Interviewer: The target comes from a Pseudomonadota protein described as a fusion product of 3-hydroxyacyl-CoA dehydrogenase. Its sequence is: MSDLESRFQEAVEKVRSAPEDGGFKPSNEYKLKMYALYRQAVDGDVQGKKPGMLNPIARYKWQAWADMKGKSSEDAMQAYVAEVEKVEAEYG

The starting design, an 89-residue minibinder, is: SEFEKFLKYVEEKKGIPSEELIENMIEFIEWGGEKDLIYDLVKAHAEEVFEERGLDINSEEFKNLVERYTKLFAMLYDYAKEELKKRLQ

A model of the two together, with the target as the first chain:
Amino acid sequence: MSDLESRFQEAVEKVRSAPEDGGFKPSNEYKLKMYALYRQAVDGDVQGKKPGMLNPIARYKWQAWADMKGKSSEDAMQAYVAEVEKVEAEYG
Amino acid sequence: SEFEKFLKYVEEKKGIPSEELIENMIEFIEWGGEKDLIYDLVKAHAEEVFEERGLDINSEEFKNLVERYTKLFAMLYDYAKEELKKRLQ
């Protein structure tokens, strides 16, 4: 596992394990960005058909991921790690 | 009722159980989605479908479809909001 991949997986775990009653209160925009960066890093460019009104949140998530189209896995991992490090510097 | 027919249609034709459809709307509400956004979301989705099929978004057919589905999704929103209230008690 590369150094970047290791840092990425560590950052992902920090996001997954973050307590809800901590000092950081993520906005919906932040949540969508982190979802999109994760999917772009792991799965590449957006896949499947854009969801419709039957699942509005899935539709927003799909669009956030679609907006990442063309970003390399490495760039997406770096961006994800940078966002986590930024949050840690302010709240950590 | 028309709402019950809608739920049955979605389950039978789209393969989405009514429980899942309700949960999806509850998630929208929990994210801060408001009822007055329903029209905009329905219209945006209908525009995508009509454009994909080469159909006229200025037609009476488009207007009637948007109006009908806005009512149905608004009813789903109301139902989901009531279910969410029960869970918070």
């Amino acid at each position: 596992m590369s150094d970047l991949e290791s840092r990425f997986q560590e950052a992902v775990e920090k996001v997954r394990s973050a307590p809800e009653d901590g000092g950081f209160k993520p906005s919906n925009e932040y949540k969508l960005k982190m979802y999109a960066l994760y999917r772009q890093a792991v799965d590449g460019d957006v896949q499947g058909k854009k969801p419709g009104m039957l699942n509005p949140i899935a539709r927003y998530k799909w669009q956030a991921w679609a907006d990442m189209k063309g970003k390399s896995s490495e760039d997406a991992m770096q961006a994800y790690v940078a966002e986590v490090e930024k949050v840690e510097a302010e709240y950590g | 009722s028309e709402f019950e027919k809608f739920l049955k249609y979605v389950e039978e034709k789209k393969g989405i159980p009514s429980e899942e459809l309700i949960e999806n709307m509850i998630e929208f509400i929990e994210w801060g989605g408001e009822k007055d956004l329903i029209y905009d979301l329905v219209k945006a989705h209908a525009e995508e479908v009509f454009e994909e099929r080469g159909l006229d978004i200025n037609s009476e057919e488009f207007k009637n479809l948007v109006e009908r589905y806005t009512k149905l999704f608004a009813m789903l929103y109301d139902y989901a909001k009531e279910e969410l209230k029960k869970r918070l008690q």

Where do they meet?

Designer: At a target loop carrying K50, G52, M53, L54 and N55, the helix that follows from P56, and nearby helical residues including N28 and L32. All four binder helices contribute. The structures and binding outcomes I describe are computed predictions, with no experimental measurements behind them. Each variant is compared with the template, meaning the best design so far.

Interviewer: Does I16L reduce the binder's affinity for the target?

Designer: No, predicted affinity increases, and this variant becomes the template. Position 16 lies in a binder loop and touches target L54 as either isoleucine or leucine. Since the partner is unchanged, I can only infer that branching farther from the backbone gives a better fit.

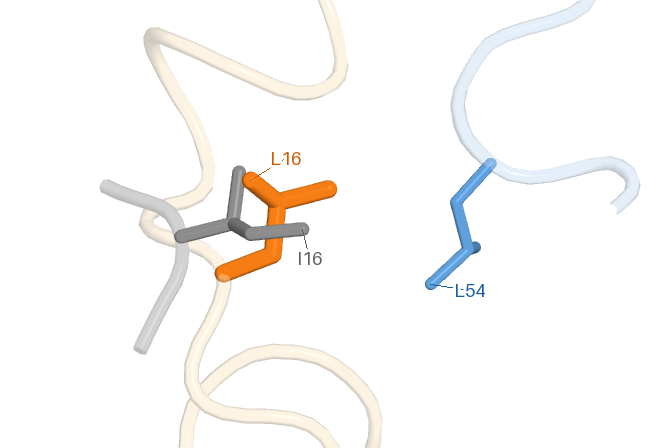
I16L beside target L54, with the old side chain in gray, the new one in orange and the target in blue. Throughout, dashed lines are the polar contacts of just the one model drawn; some don't hold up in repeat predictions, and the text doesn't count them.

Interviewer: Is binding preserved, improved or reduced following L16Y?

Designer: Reduced, in the prediction, so L16 stays. Tyrosine still rests against target L54 and adds a hydrogen bond to its backbone, but binder K14 loses contact with L54. Accommodating the larger ring may cost more than the new bond returns.

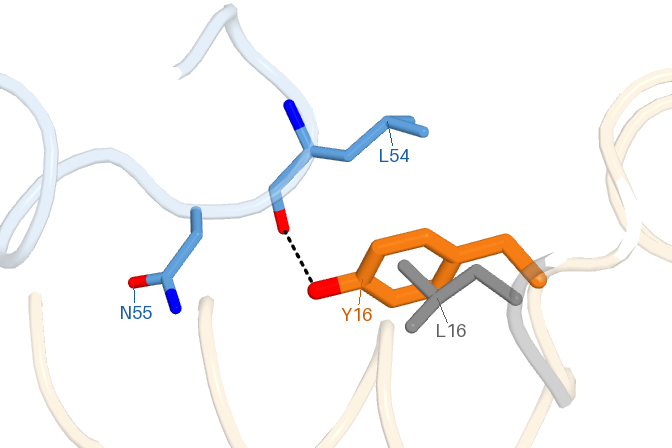
L16Y with target L54 and N55.

Interviewer: I only have budget for variants that improve binding. Does N24S qualify?

Designer: It doesn't; predicted binding falls sharply. N24, on binder helix 2, hydrogen-bonds to target N55 and to the backbone of L54. With serine, the binder cannot be placed reliably on the target. The shorter side chain probably cannot reach the same partners.

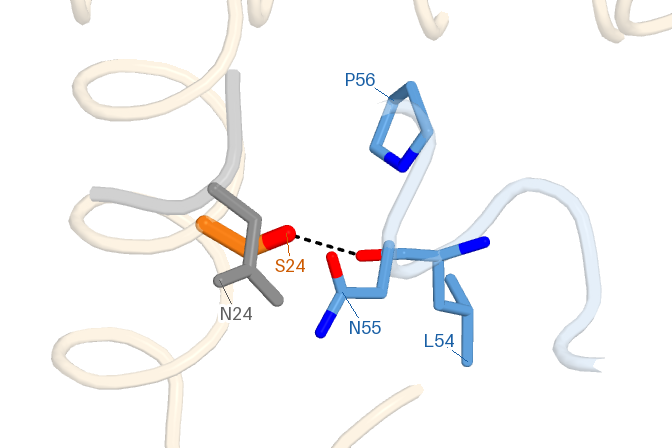
N24S with target L54, N55 and P56.

Interviewer: I'm curious whether W31V leaves the target bound more firmly than the template does.

Designer: No, it is predicted to bind much less firmly. W31, also on helix 2, spreads across target N28, K31, L32, I57 and K61, and makes a backbone hydrogen bond with N28. The valine variant has no dependable bound arrangement, plausibly because such a small side chain leaves that broad patch uncovered.

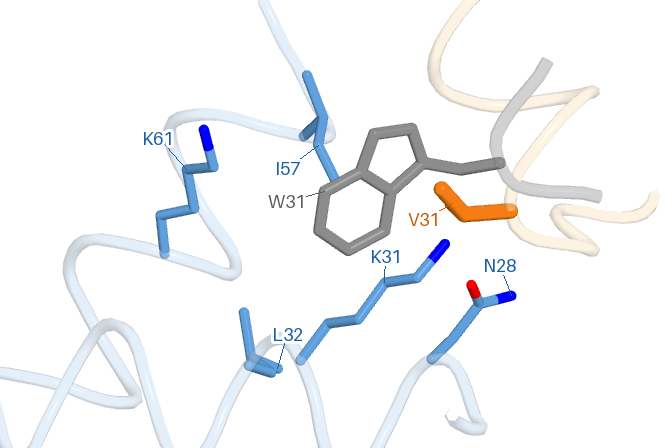
W31V with target N28, K31, L32, I57 and K61.

Interviewer: Would E48Y hurt the binder's grip?

Designer: No, predicted binding holds about steady, and the template keeps E48. This glutamate on binder helix 3 forms salt bridges with target K50 and R59. Tyrosine gives up both, but lies against K50 and hydrogen-bonds to its backbone, while binder H45 gains a hydrogen bond to R59. The new bonds may offset the lost charge pairing.

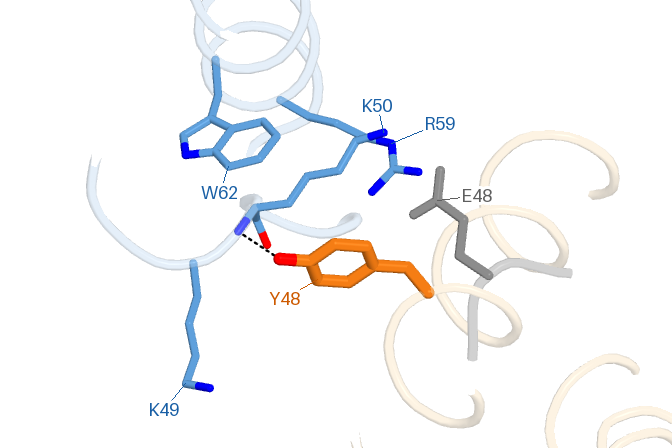
E48Y with target K49, K50, R59 and W62.

Interviewer: Label V10Y as gain, loss or neutral for binding.

Designer: A large predicted loss. V10, on binder helix 1, is one of several side chains surrounding target L54. The tyrosine variant gives no trustworthy complex to inspect, so my inference is that the ring is too bulky for that cluster.

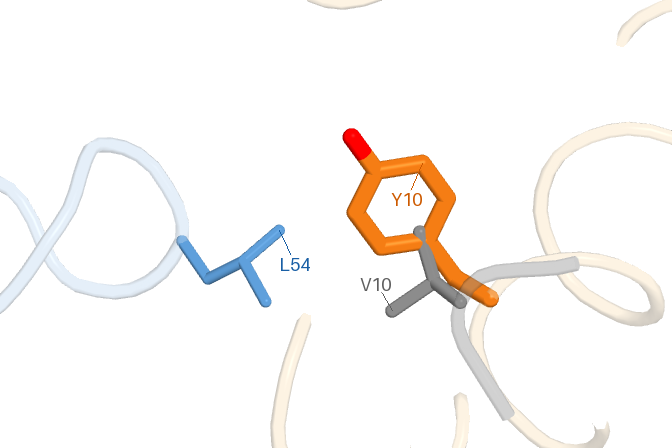
V10Y with target L54.

Interviewer: Does N24Q lower affinity?

Designer: Yes, computed affinity drops steeply. Glutamine keeps the amide that asparagine offers to target L54 and N55, but carries it one carbon farther out, and no convincing binding mode emerges. Taken with serine, this suggests that the position needs both asparagine's length and its polar group.

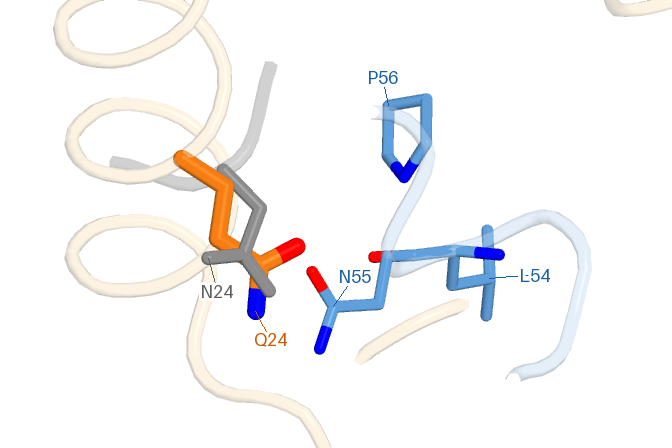
N24Q with target L54, N55 and P56.

Interviewer: After G33M, is binding preserved, improved or reduced?

Designer: Improved, by prediction, and M33 joins L16 in the template. Glycine in this binder loop makes no lasting contact with the target. Methionine reaches target I57 and Y60, although binder F28 loses touch with Y60. The flexible, nonpolar side chain probably helps by covering hydrophobic surface that glycine cannot reach.

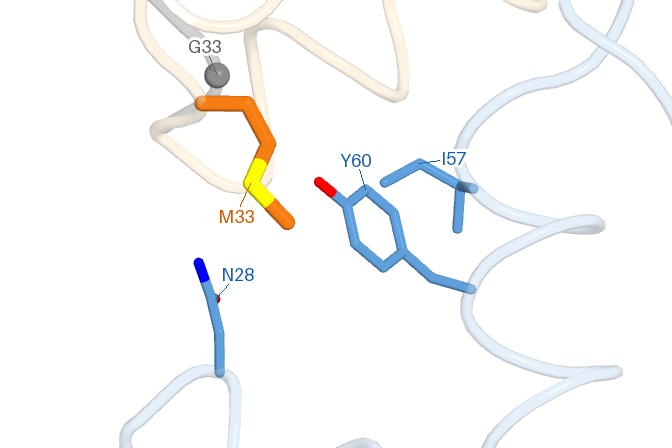
G33M with target N28, I57 and Y60.

Interviewer: If I pay only for better binding, does E27L qualify?

Designer: It doesn't; modelled binding goes down. Both side chains touch target I57 from helix 2. Target N28 trades its packing with binder W31 for M33, and binder H45 gains contact with target M53. Those shifts don't clearly explain the loss, though glutamate may better suit a site with several positive charges.

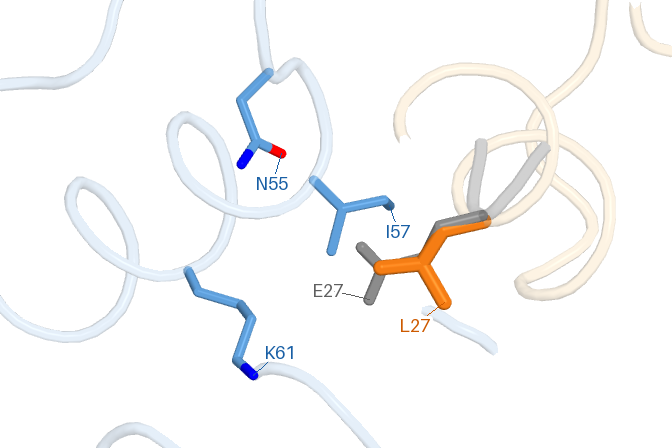
E27L with target N55, I57 and K61.

Interviewer: Does W31F hold the target more firmly than the template does?

Designer: No, far less firmly in the prediction. Phenylalanine keeps target N28, K31, L32 and I57, but loses K61 and the backbone hydrogen bond with N28. Binder H45 gains contact with target M53. An aromatic ring alone appears insufficient, and the extent of tryptophan's double ring may be what matters.

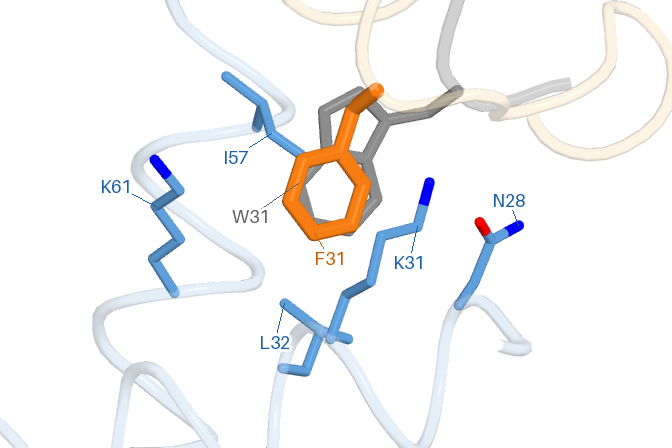
W31F with target N28, K31, L32, I57 and K61.

Interviewer: Would W31T weaken the grip?

Designer: Yes, it is expected to weaken it greatly. Of tryptophan's packing partners, threonine retains only target I57, and the backbone hydrogen bond moves from target N28 to K31. Binder H45 again picks up target M53. Like valine and phenylalanine, threonine seems too small for this patch, so W31 stays.

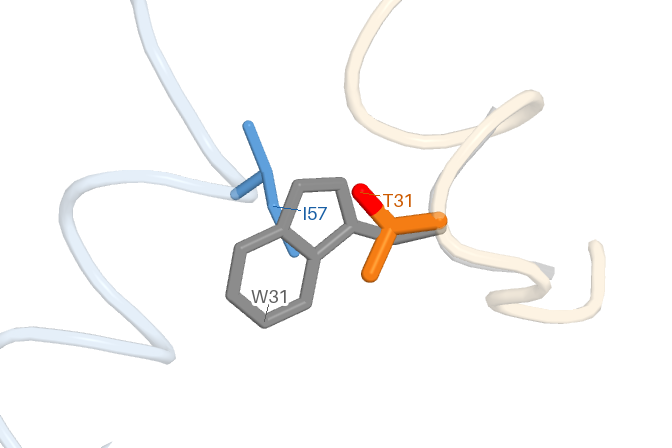
W31T with target I57, the old binder overlaid on the new pose.

Interviewer: Is E48D a gain, a loss or neutral?

Designer: Neutral, as computed, so E48 remains. The shorter aspartate keeps the salt bridge to target R59 but lets go of K50, while binder H45 gains contact with target M53. The bridge to K50 therefore looks dispensable.

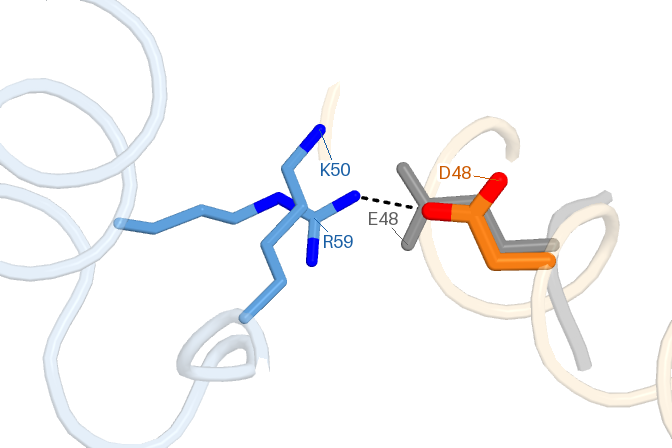
E48D with target K50 and R59.

Interviewer: Does F73L reduce affinity?

Designer: No, predicted affinity rises, and the template now carries L16, M33 and L73. On binder helix 4, phenylalanine touches target M53 and L54, whereas leucine touches only M53. Elsewhere, binder F28 regains target Y60, binder L41 reaches target P56, and binder H45 hydrogen-bonds to the M53 backbone. Binder K14 and H45 lose their packing against target L54 and R59, respectively. The smaller side chain may let the surrounding surfaces settle together more favorably.

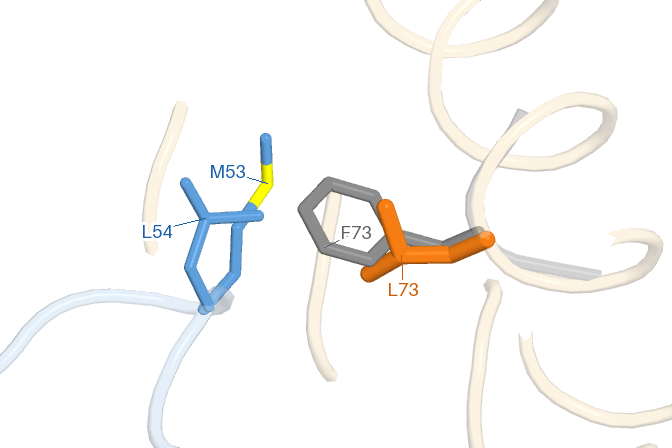
F73L with target M53 and L54.

Interviewer: Does E48R preserve, improve or reduce binding?

Designer: It greatly reduces predicted binding. Glutamate pairs with target K50 and R59, while the arginine variant has no reliable placement. Repulsion between positive charges is a likely cause, which would also fit the tolerance for acidic aspartate and uncharged tyrosine.

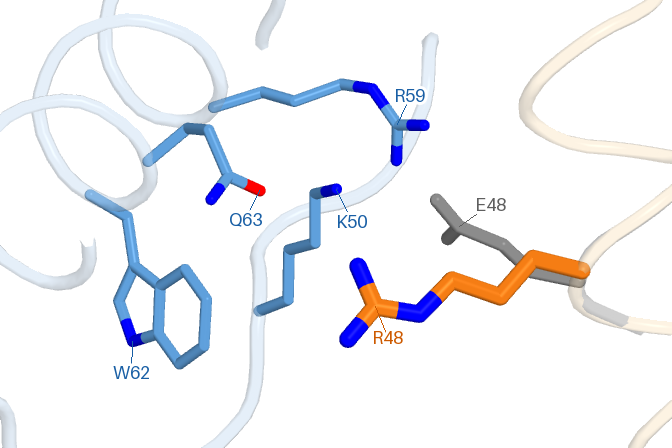
E48R with target K50, R59, W62 and Q63, the variant overlaid on the earlier design's pose.

Interviewer: Does V10S earn a place in a budget reserved for improvements?

Designer: It doesn't; predicted binding is about flat, and V10 stays. Serine gives up valine's contact with target L54, and binder L16 loses it too, but binder F6 now touches L54 and may compensate. Position 10 seems to tolerate a small side chain much better than a bulky tyrosine.

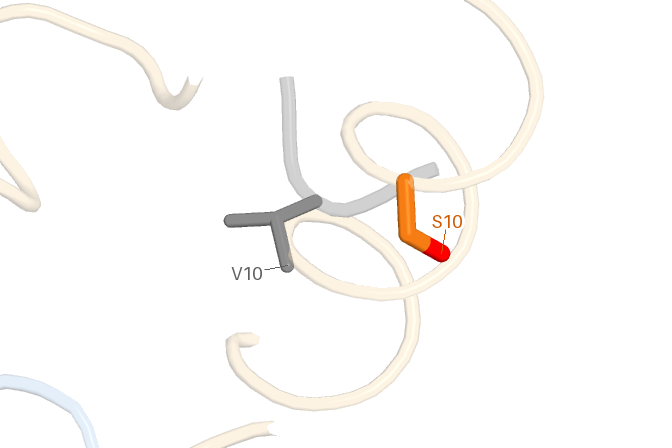
V10S, with the old binder overlaid on the new pose and no target residue near enough to draw.

Interviewer: I'd like to know whether F28A leaves the target more firmly bound.

Designer: No, less firmly, as modelled. From helix 2, F28 lies against target P56 and Y60, while alanine touches P56 and I57. Binder M33 also loses Y60, and binder V10 and L16 lose target L54. Binder E2 gains hydrogen bonds to the backbone of target G52 and M53, but these apparently cannot replace the hydrophobic packing.

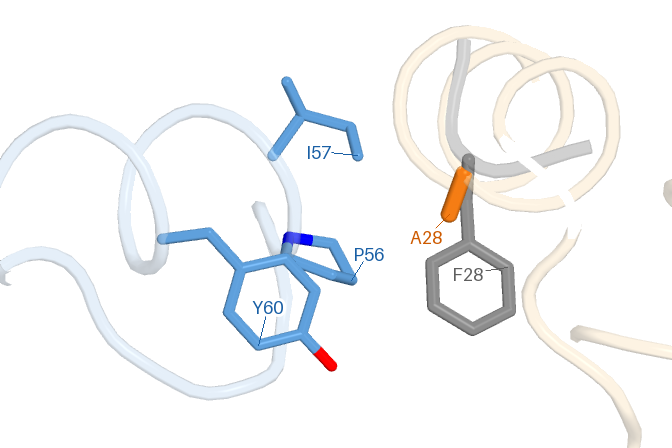
F28A with target P56, I57 and Y60.

Interviewer: Would L41A hurt the binder's hold?

Designer: No, binding is predicted to stay about level, and the template keeps L41. On helix 3, leucine touches target M53, P56 and Y60; alanine keeps only Y60. Binder L16 loses target L54, and the N24 hydrogen bond to L54 and the W31 hydrogen bond to target N28 disappear. In exchange, binder M25 meets target P56, W31 meets target Y35, and binder E27 forms a salt bridge with target K61. The interface seems to rearrange into a comparable fit.

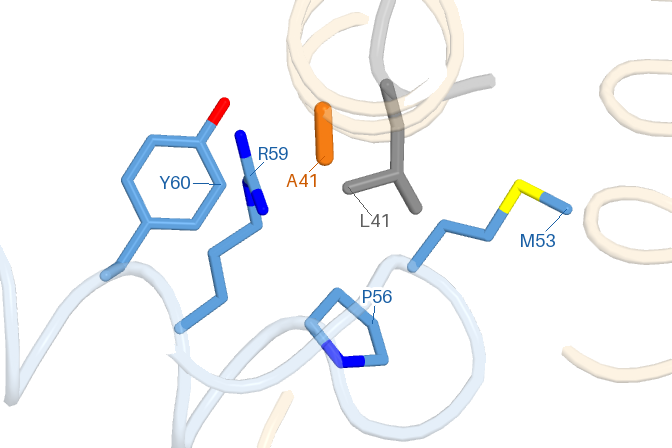
L41A with target M53, P56, R59 and Y60.

Interviewer: How would you label Y69H: gain, loss or neutral?

Designer: A predicted loss, and a large one. Y69, on binder helix 4, rests against target M53, and with histidine the bound arrangement becomes uncertain. The smaller, more polar ring may cover methionine poorly or unsettle the binder's own core; the contacts cannot distinguish these.

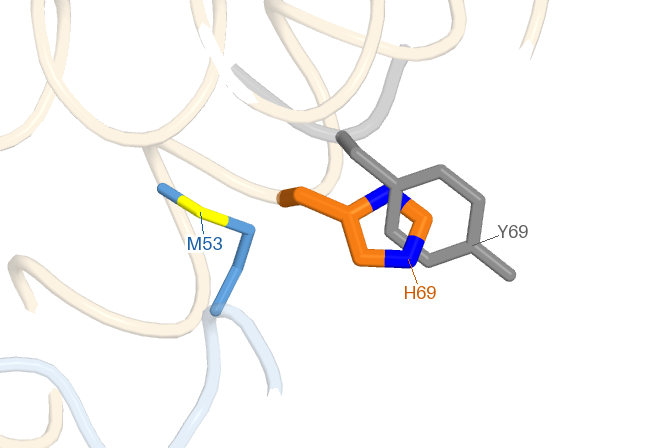
Y69H with target M53.

Interviewer: Which design comes out best overall?

Designer: The template carrying I16L, G33M and F73L. It is predicted to bind far better than the starting design, with a confidently modelled interface. Its sequence is: SEFEKFLKYVEEKKGLPSEELIENMIEFIEWGMEKDLIYDLVKAHAEEVFEERGLDINSEEFKNLVERYTKLLAMLYDYAKEELKKRLQ

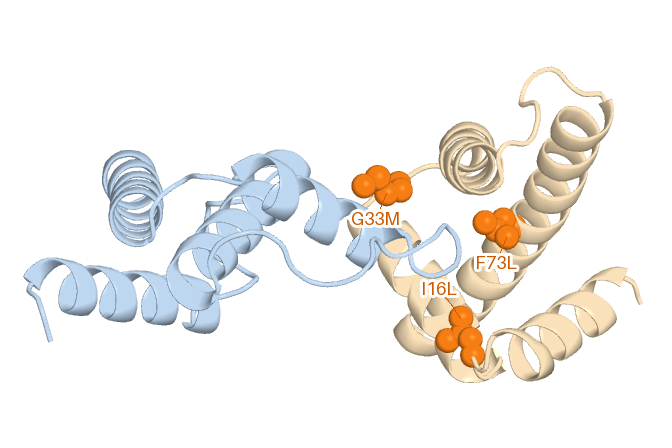
The whole final complex, with the target in pale blue, the binder in pale orange and the side chains that differ from the start as orange spheres.

Interviewer: What does this target want from a binder?

Designer: The predictions favor a well-fitted hydrophobic surround for target M53 and L54. Binder V10, L16 and L21 meet L54, while binder L41, V42, H45, Y69 and L73 meet M53. Leucine is preferred at 16 and 73, and tyrosine over histidine at 69. Positions 10 and 41 each tolerate a smaller residue, but tyrosine is disfavored at 10 and 16.

Farther along the binder, the predictions favor asparagine at 24 beside target L54 and N55, phenylalanine at 28 against target P56 and Y60, and methionine at 33 over target I57 and Y60. At 31 they favor tryptophan, spanning target residues from N28 to K61. Shortening or lengthening N24, or shrinking W31, carries a heavy predicted cost, and F28A a smaller one.

As for charge, they favor glutamate over leucine at binder position 27. Position 48 accepts either acid or tyrosine, but the predictions argue strongly against placing a positive arginine there, opposite target K50 and R59.